Editing a minibinder against an Actinomycetes YlxR domain-containing protein

The starting design was a 91-residue minibinder set against an arginine-rich face of a YlxR domain-containing protein from Actinomycetes. The structures and binding effects described here were computed, not measured, and may be mistaken.

Target: MTKSADARPGKARERTCIGCRKRSSPADLLRMTVSGGPGSLTVLPDPDRRAPGRGAHLHPATECFDLAVRRKAFPRAFKVPGPLDVTGLREYVAQRDM

Starting design: QLYFKELSEEEGIKLLKEYFGYEYYSKFEQKIRLKVFKKVVKEAKKKNLSLEDVYKLRQKEYLKYYKKYGDKFEPPNEDEDEFYDEYFKNQ

Predicted complex (target, then binder):
Amino acid sequence: MTKSADARPGKARERTCIGCRKRSSPADLLRMTVSGGPGSLTVLPDPDRRAPGRGAHLHPATECFDLAVRRKAFPRAFKVPGPLDVTGLREYVAQRDM
Amino acid sequence: QLYFKELSEEEGIKLLKEYFGYEYYSKFEQKIRLKVFKKVVKEAKKKNLSLEDVYKLRQKEYLKYYKKYGDKFEPPNEDEDEFYDEYFKNQ
Repeated sequence: MTKSADARPGKARERTCIGCRKRSSPADLLRMTVSGGPGSLTVLPDPDRRAPGRGAHLHPATECFDLAVRRKAFPRAFKVPGPLDVTGLREYVAQRDM
Repeated sequence: QLYFKELSEEEGIKLLKEYFGYEYYSKFEQKIRLKVFKKVVKEAKKKNLSLEDVYKLRQKEYLKYYKKYGDKFEPPNEDEDEFYDEYFKNQ
């Protein structure tokens, strides 16, 4: 129940959801990265926050995913020319929007 | 131990332009990010703001631009956050 006093209570640095634009703890956000080369870029979920490269953050909720798509936020957040495949990300987010 | 030299406002502005303003954003959006950075730097020095308060102030300023410009103004990404971390850590 009670955490040990010797465990540091880390303040995780907040990040901004590219969908709703609110700042939240990393614990509440999904980090995402881009993989692939020109013409075949894919946005991958990075739940462990270990993937190298430029990352972006999104609440794992369909509403925030849809906002990000509507706003064209994925290419801008990653500073890559489109197109980006977000199909796998969409399914990942849909599974967690419960 | 090697310590990073404190960056001047001009050096911070140059780095901000290098990392966040060039490839996919309009010049007007770049100007807004620069304006906000300058304001945050001034307030942080004046009030000795913590990094947490720096981010709160930036968010307060950015909320105005989200409302005014809607989808044309982007939220900060990891690179912009890392820039703020590095700049204000070296104060």

The binder used mainly its third and fourth helices and the loop between them. In that loop, Asp71 and Glu74 paired with target Arg71, Glu74 also reached Arg76, and Pro75 rested on target Thr16, Ile18 and Arg21. In helix 4, Glu78, Asp79, Asp81 and Asp85 formed salt bridges with further target arginines. In helix 3, Tyr55 lay against target Arg13, while Tyr24, in an earlier loop, covered target Lys79 and Val80. Each variant was compared with the parent sequence, meaning the best design up to that point, and all edits were to the binder.

Variant 1. Changing lysine 5 to asparagine and aspartate 85 to glutamate improved the predicted affinity. Loop position 5 made no lasting target contact either way, and Glu85 packed and paired with target Arg13 just as the aspartate had. The pose shifted, and binder Asp71 gained a salt bridge to target Arg21. Glutamate's longer reach may have allowed that shift, but neither edit was tested alone. Both were carried forward.

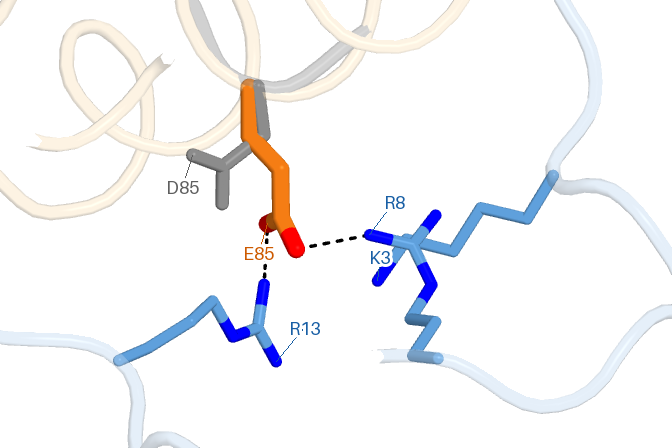
Aspartate 85 to glutamate near target Lys3, Arg8 and Arg13, with the old binder laid onto the new pose, the old side chain gray, the new one orange and target residues blue. The close-ups each come from a single predicted structure, whose polar contacts are dashed; the description keeps to bonds found in a majority of the models.

Variant 2. After changing tyrosine 19 to lysine, the binder was predicted to hold the target about as tightly as the parent sequence did. Neither side chain at this helix 1 position engaged the target. Binder Asp71 lost its backbone hydrogen bond to target Arg76 at no evident cost. The edit was not kept.

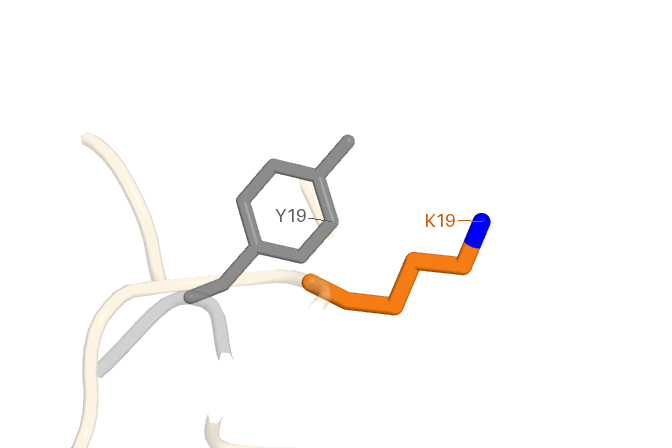
Tyrosine 19 to lysine, with no target residue close enough to draw.

Variant 3. Once tyrosine 19 to lysine and glutamate 78 to aspartate were introduced together, the design became a tighter binder in the model. Lys19 again stayed off the target. Glu78 had reached target Arg31 and lain against Gly55 and His57; Asp78 gave up the Arg31 salt bridge and hydrogen-bonded to His57 and the Ala56 backbone. The pose shifted, pairing binder Asp79 with target Lys79. Since Lys19 alone had been neutral, Asp78 was the likelier cause, perhaps because a shorter acid fitted closer to that target strand. Both edits joined the parent sequence.

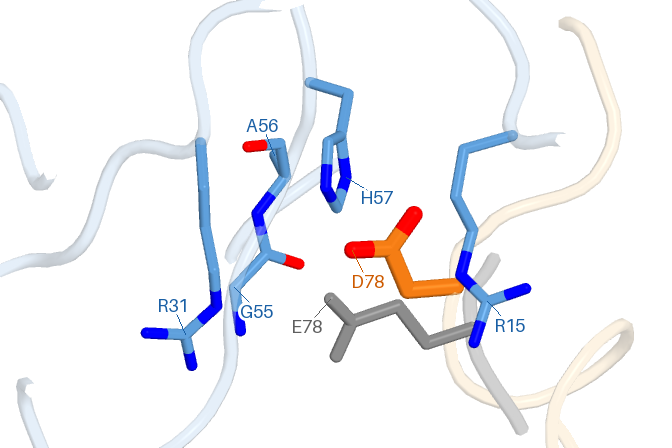
Glutamate 78 to aspartate beside target Arg15, Arg31, Gly55, Ala56 and His57.

Variant 4. Engineered into the parent sequence, aspartate 53 to glutamate loosened predicted binding. Neither acid at this helix 3 position held a target contact. Elsewhere, binder Glu74 lost a salt bridge to target Arg71 while binder Asp71 gained one. The contacts did not explain the decline, and Asp53 stayed.

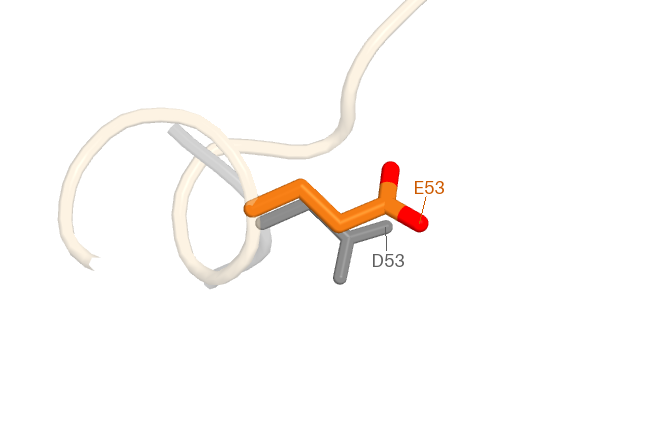
Aspartate 53 to glutamate, with no target residue within drawing range.

Variant 5. For glutamate 29 to threonine with tyrosine 55 to glutamate, the computed verdict was strongly unfavorable. Glu29, in helix 2, had grazed target Arg76, and threonine lost that touch. Tyr55, by then lying against target Arg23, gave way to an acid that formed a salt bridge with it. That new charge pair evidently could not offset the loss of the aromatic ring, the acid at 29, or both. The pair was discarded.

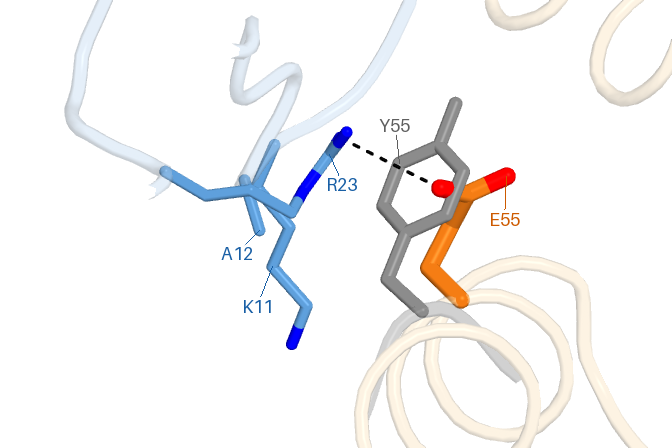
Tyrosine 55 to glutamate near target Lys11, Ala12 and Arg23.

Variant 6. The predicted effect of arginine 33 to histidine was much stronger binding. Neither residue at this helix 2 position made steady contact with the target. Elsewhere, binder Tyr55 moved from target Arg23 to Glu14, and binder Glu74 gained packing against target Arg71 and Ala73. Removing a positive charge may have eased repulsion from this basic target, or histidine may have altered the binder's own packing; the contacts did not settle it. His33 was carried forward.

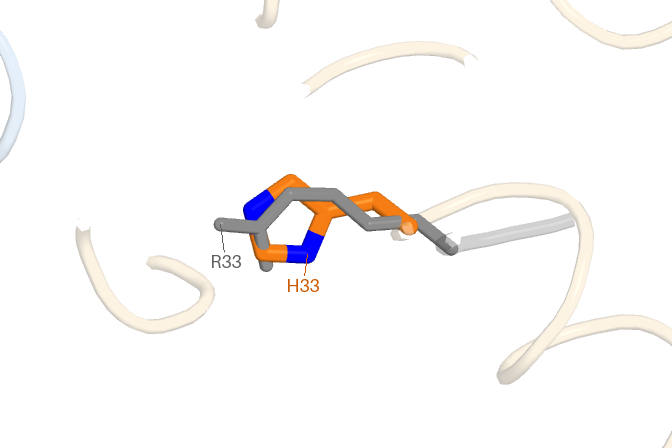
Arginine 33 to histidine, with no target residue near enough to show.

Variant 7. Changing glutamate 74 to threonine and aspartate 81 to threonine severely compromised the predicted affinity. Thr74 still touched target Ala73 and hydrogen-bonded to Arg76, but the salt bridges to Arg71 and Arg76 were gone. Asp81 had packed on target Arg15 and paired with Arg23, whereas Thr81 only brushed Arg23. Short neutral side chains were probably poor substitutes for acids among these arginines, though the blame could not be divided. Neither edit was kept.

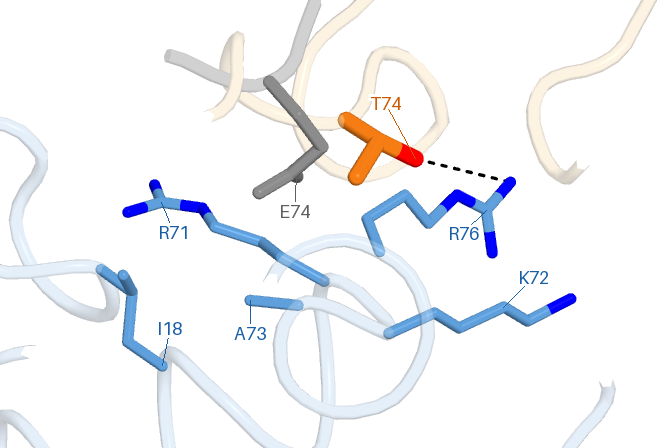
Glutamate 74 to threonine among target Ile18, Arg71, Lys72, Ala73 and Arg76.

Variant 8. After phenylalanine 20 to alanine and arginine 58 to valine, the binder was expected to hold on far more loosely than the parent sequence. Phe20, in helix 1, had only skimmed target Lys79, and Arg58, in helix 3, had sat near the like-charged target Arg23. The variant could not be placed reliably on the target, so its contacts were unknown. Relieving repulsion sounds helpful, but either large side chain may have supported the binder's fold. Both edits were dropped.

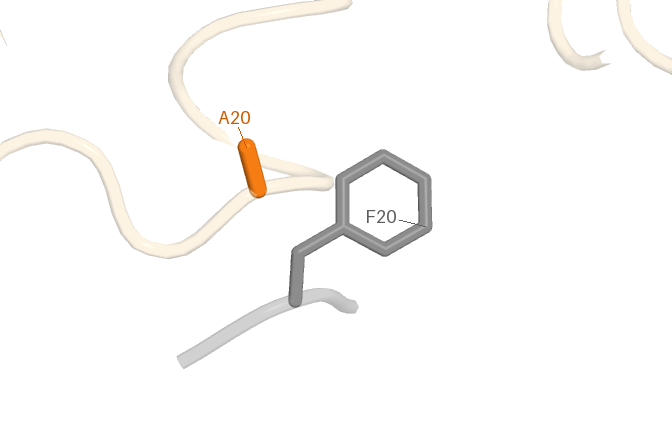
Phenylalanine 20 to alanine, laid onto the earlier design's pose, with no target residue close enough to draw.

Variant 9. With phenylalanine 20 to leucine and glutamate 85 to glutamine, the design became a far weaker binder by prediction. Again no trustworthy pose emerged. Glu85 had been pairing with target Arg13 and Arg15, which neutral glutamine cannot do, and leucine preserved the hydrophobicity of Phe20 but not its flat ring. Either loss could have mattered, and the parent sequence stood.

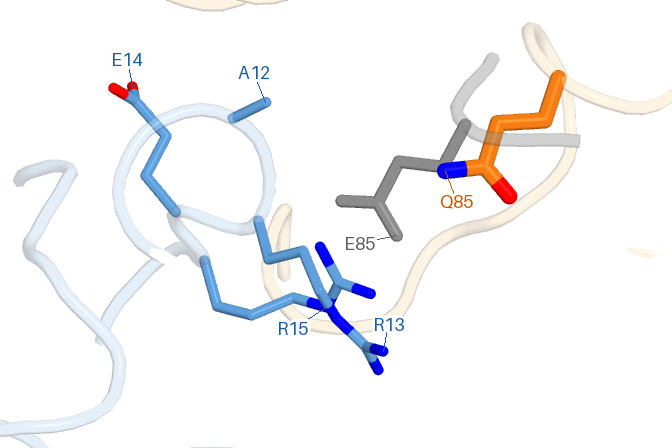
Glutamate 85 to glutamine, laid onto the earlier design's pose near target Ala12, Arg13, Glu14 and Arg15.

Variant 10. On its own, tyrosine 55 to methionine loosened modelled binding. The tyrosine had rested on target Glu14, while methionine made only glancing contact with Arg23. Binder Tyr24 and Tyr25 also lost their packing on target Pro81 and Arg76, respectively. Together with the earlier glutamate, this suggested that a broad ring suited position 55 better than a flexible chain. Tyr55 was retained.

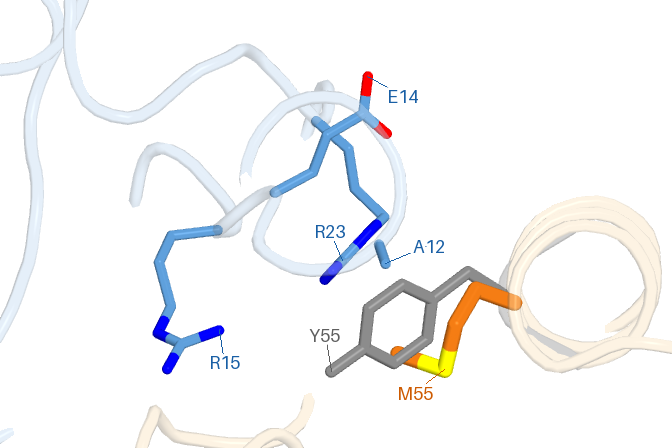
Tyrosine 55 to methionine near target Ala12, Glu14, Arg15 and Arg23.

Variant 11. For glutamate 29 to aspartate, the predicted verdict was strongly unfavorable. Glu29 had by then formed a salt bridge with target Arg76, and aspartate kept it. However, binder Tyr25 came off Arg76, Tyr55 left target Glu14, and Gln59 lost its hydrogen bond to the target Arg21 backbone. The shorter acid may have held its partner at the expense of the surrounding fit. Glu29 stayed.

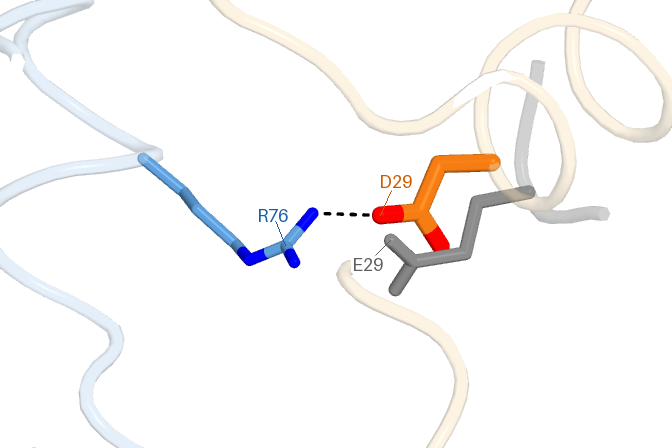
Glutamate 29 to aspartate beside target Arg76.

Variant 12. The expected effect of phenylalanine 73 to glycine was much weaker binding. Phe73 had hydrogen-bonded to target Arg21 through its backbone, whereas Gly73 only grazed Arg21 and Arg76. The pose shifted, and binder Tyr55 and Gln59 lost their packing on the target. Glycine has the same backbone groups, so the likely problem was a floppier loop without the ring to brace it. The edit was rejected.

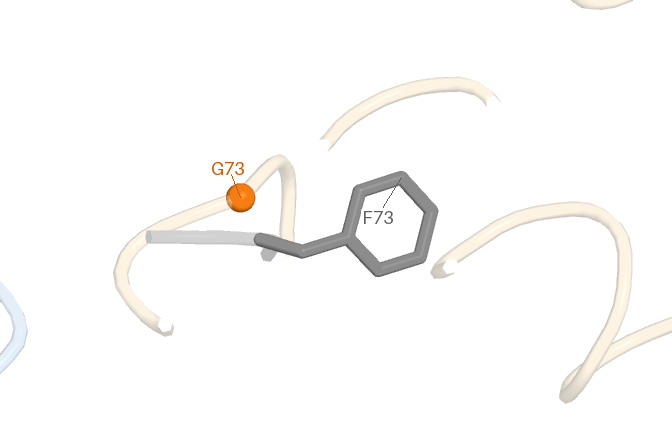
Phenylalanine 73 to glycine, with no target residue within drawing range.

Variant 13. Introducing glutamate 74 to tyrosine and glutamate 82 to glutamine sharply reduced the predicted affinity. Tyr74 spread across target Ile18, Ala73, Arg76 and Ala77 and hydrogen-bonded to the Ala77 backbone, but gave up the salt bridges to Arg71 and Arg76. Position 82, in helix 4, was at the fringe of the interface before and after. Broader packing apparently did not compensate for the charge removed at the two sites. Neither edit was kept.

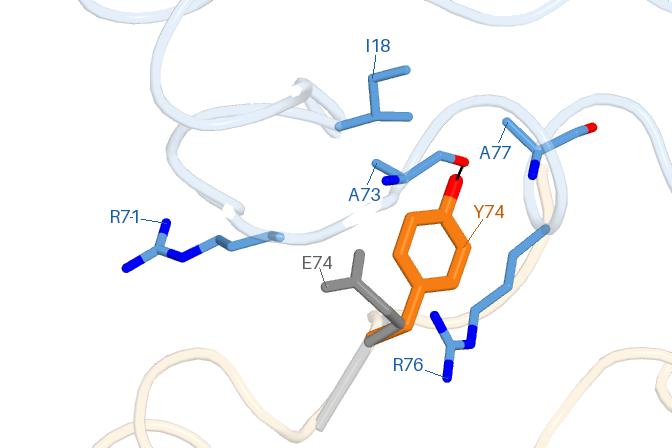
Glutamate 74 to tyrosine among target Ile18, Arg71, Ala73, Arg76 and Ala77.

Variant 14. After tyrosine 25 to isoleucine and arginine 58 to valine, the modelled hold was far looser than that of the parent sequence. Loop residue Tyr25 had lain against target Arg76, a natural partner for an aromatic face, while Ile25 touched Lys79 instead. Val58 removed the like-charge approach to target Arg23 but offered no contact in return. The edits could not be separated, and both were discarded.

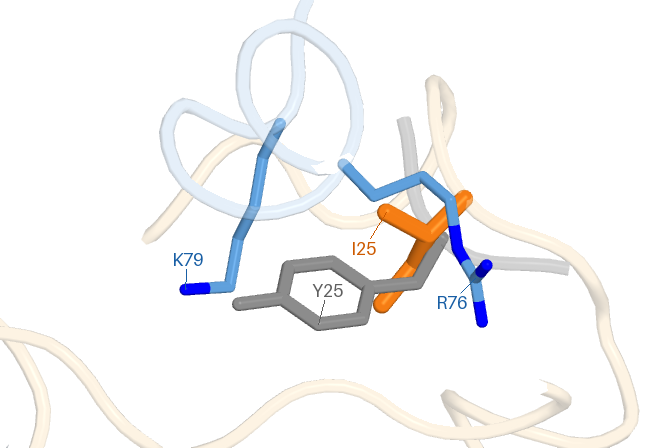
Tyrosine 25 to isoleucine near target Arg76 and Lys79, with the old binder laid onto the new pose.

Variant 15. Engineered together, glutamate 74 to threonine and glutamate 82 to aspartate greatly loosened predicted binding. Thr74 hydrogen-bonded to target Arg76 and the Arg71 backbone in place of the glutamate's salt bridges. Asp82 went beyond its predecessor's faint contacts and paired with target Arg13 and Arg54, yet that brought no rescue. Every variant lacking Glu74 had fared badly, which implicated that acid, although it was never changed alone. The parent sequence stood.

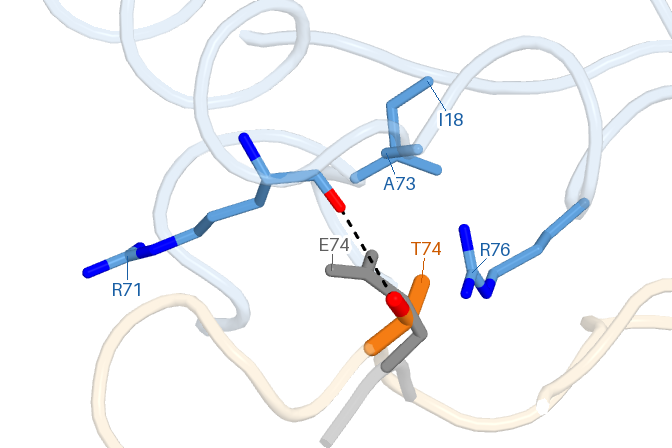
Glutamate 74 to threonine beside target Ile18, Arg71, Ala73 and Arg76.

Variant 16. For phenylalanine 20 to proline, the computed verdict was strongly unfavorable. No reliable pose was found, although Phe20 had scarcely touched target Lys79. Proline can disrupt a helix, but the alanine and leucine variants had also lost their poses, so a shared explanation was that the phenylalanine ring helped hold the binder in shape. The edit was not kept.

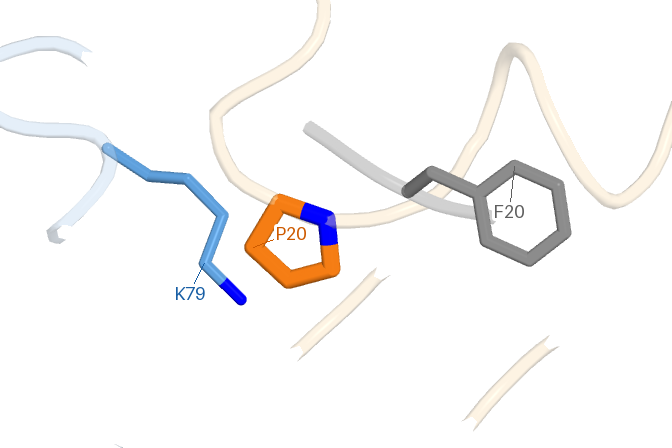
Phenylalanine 20 to proline, laid onto the earlier design's pose near target Lys79.

The best design overall was variant 6, which carried Asn5, Lys19, His33, Asp78 and Glu85. It was predicted to bind far better than the starting design, with a confidently modelled interface.

Final design: QLYFNELSEEEGIKLLKEKFGYEYYSKFEQKIHLKVFKKVVKEAKKKNLSLEDVYKLRQKEYLKYYKKYGDKFEPPNDDEDEFYEEYFKNQ

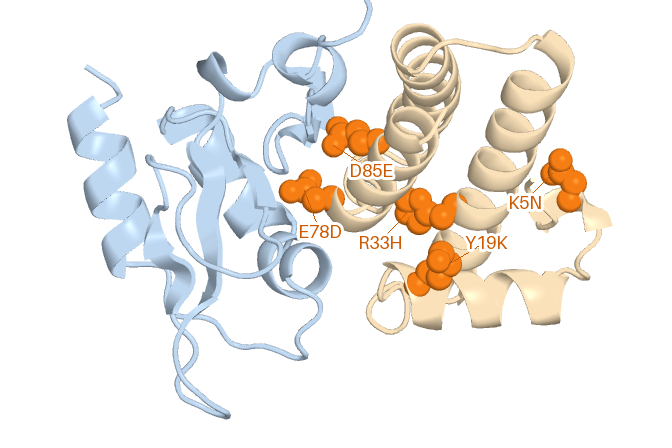
The whole final complex, with the target pale blue, the binder pale orange and the side chains that differ from the start shown as orange spheres.

The predictions favored a binder that met this target's arginines with acids of the right length. That meant Glu74 against target Arg71 and Arg76, Glu29 against Arg76, Asp81 against Arg23, Glu85 against Arg13 and Arg15, and Asp78 hydrogen-bonded to His57. Binder Asp71 and Asp79 added salt bridges but were never varied. Tyrosine was favored at binder position 55 and, less certainly, at 25. Phe20 and Phe73 seemed to be needed as structural supports, and histidine was much preferred to arginine at 33, away from the interface.

The predictions argued against neutralizing the interface acids, removing those aromatic rings, or treating aspartate and glutamate as interchangeable. A new salt bridge did not guarantee a gain, and neither variant that removed the apparent repulsion at binder Arg58 came out ahead.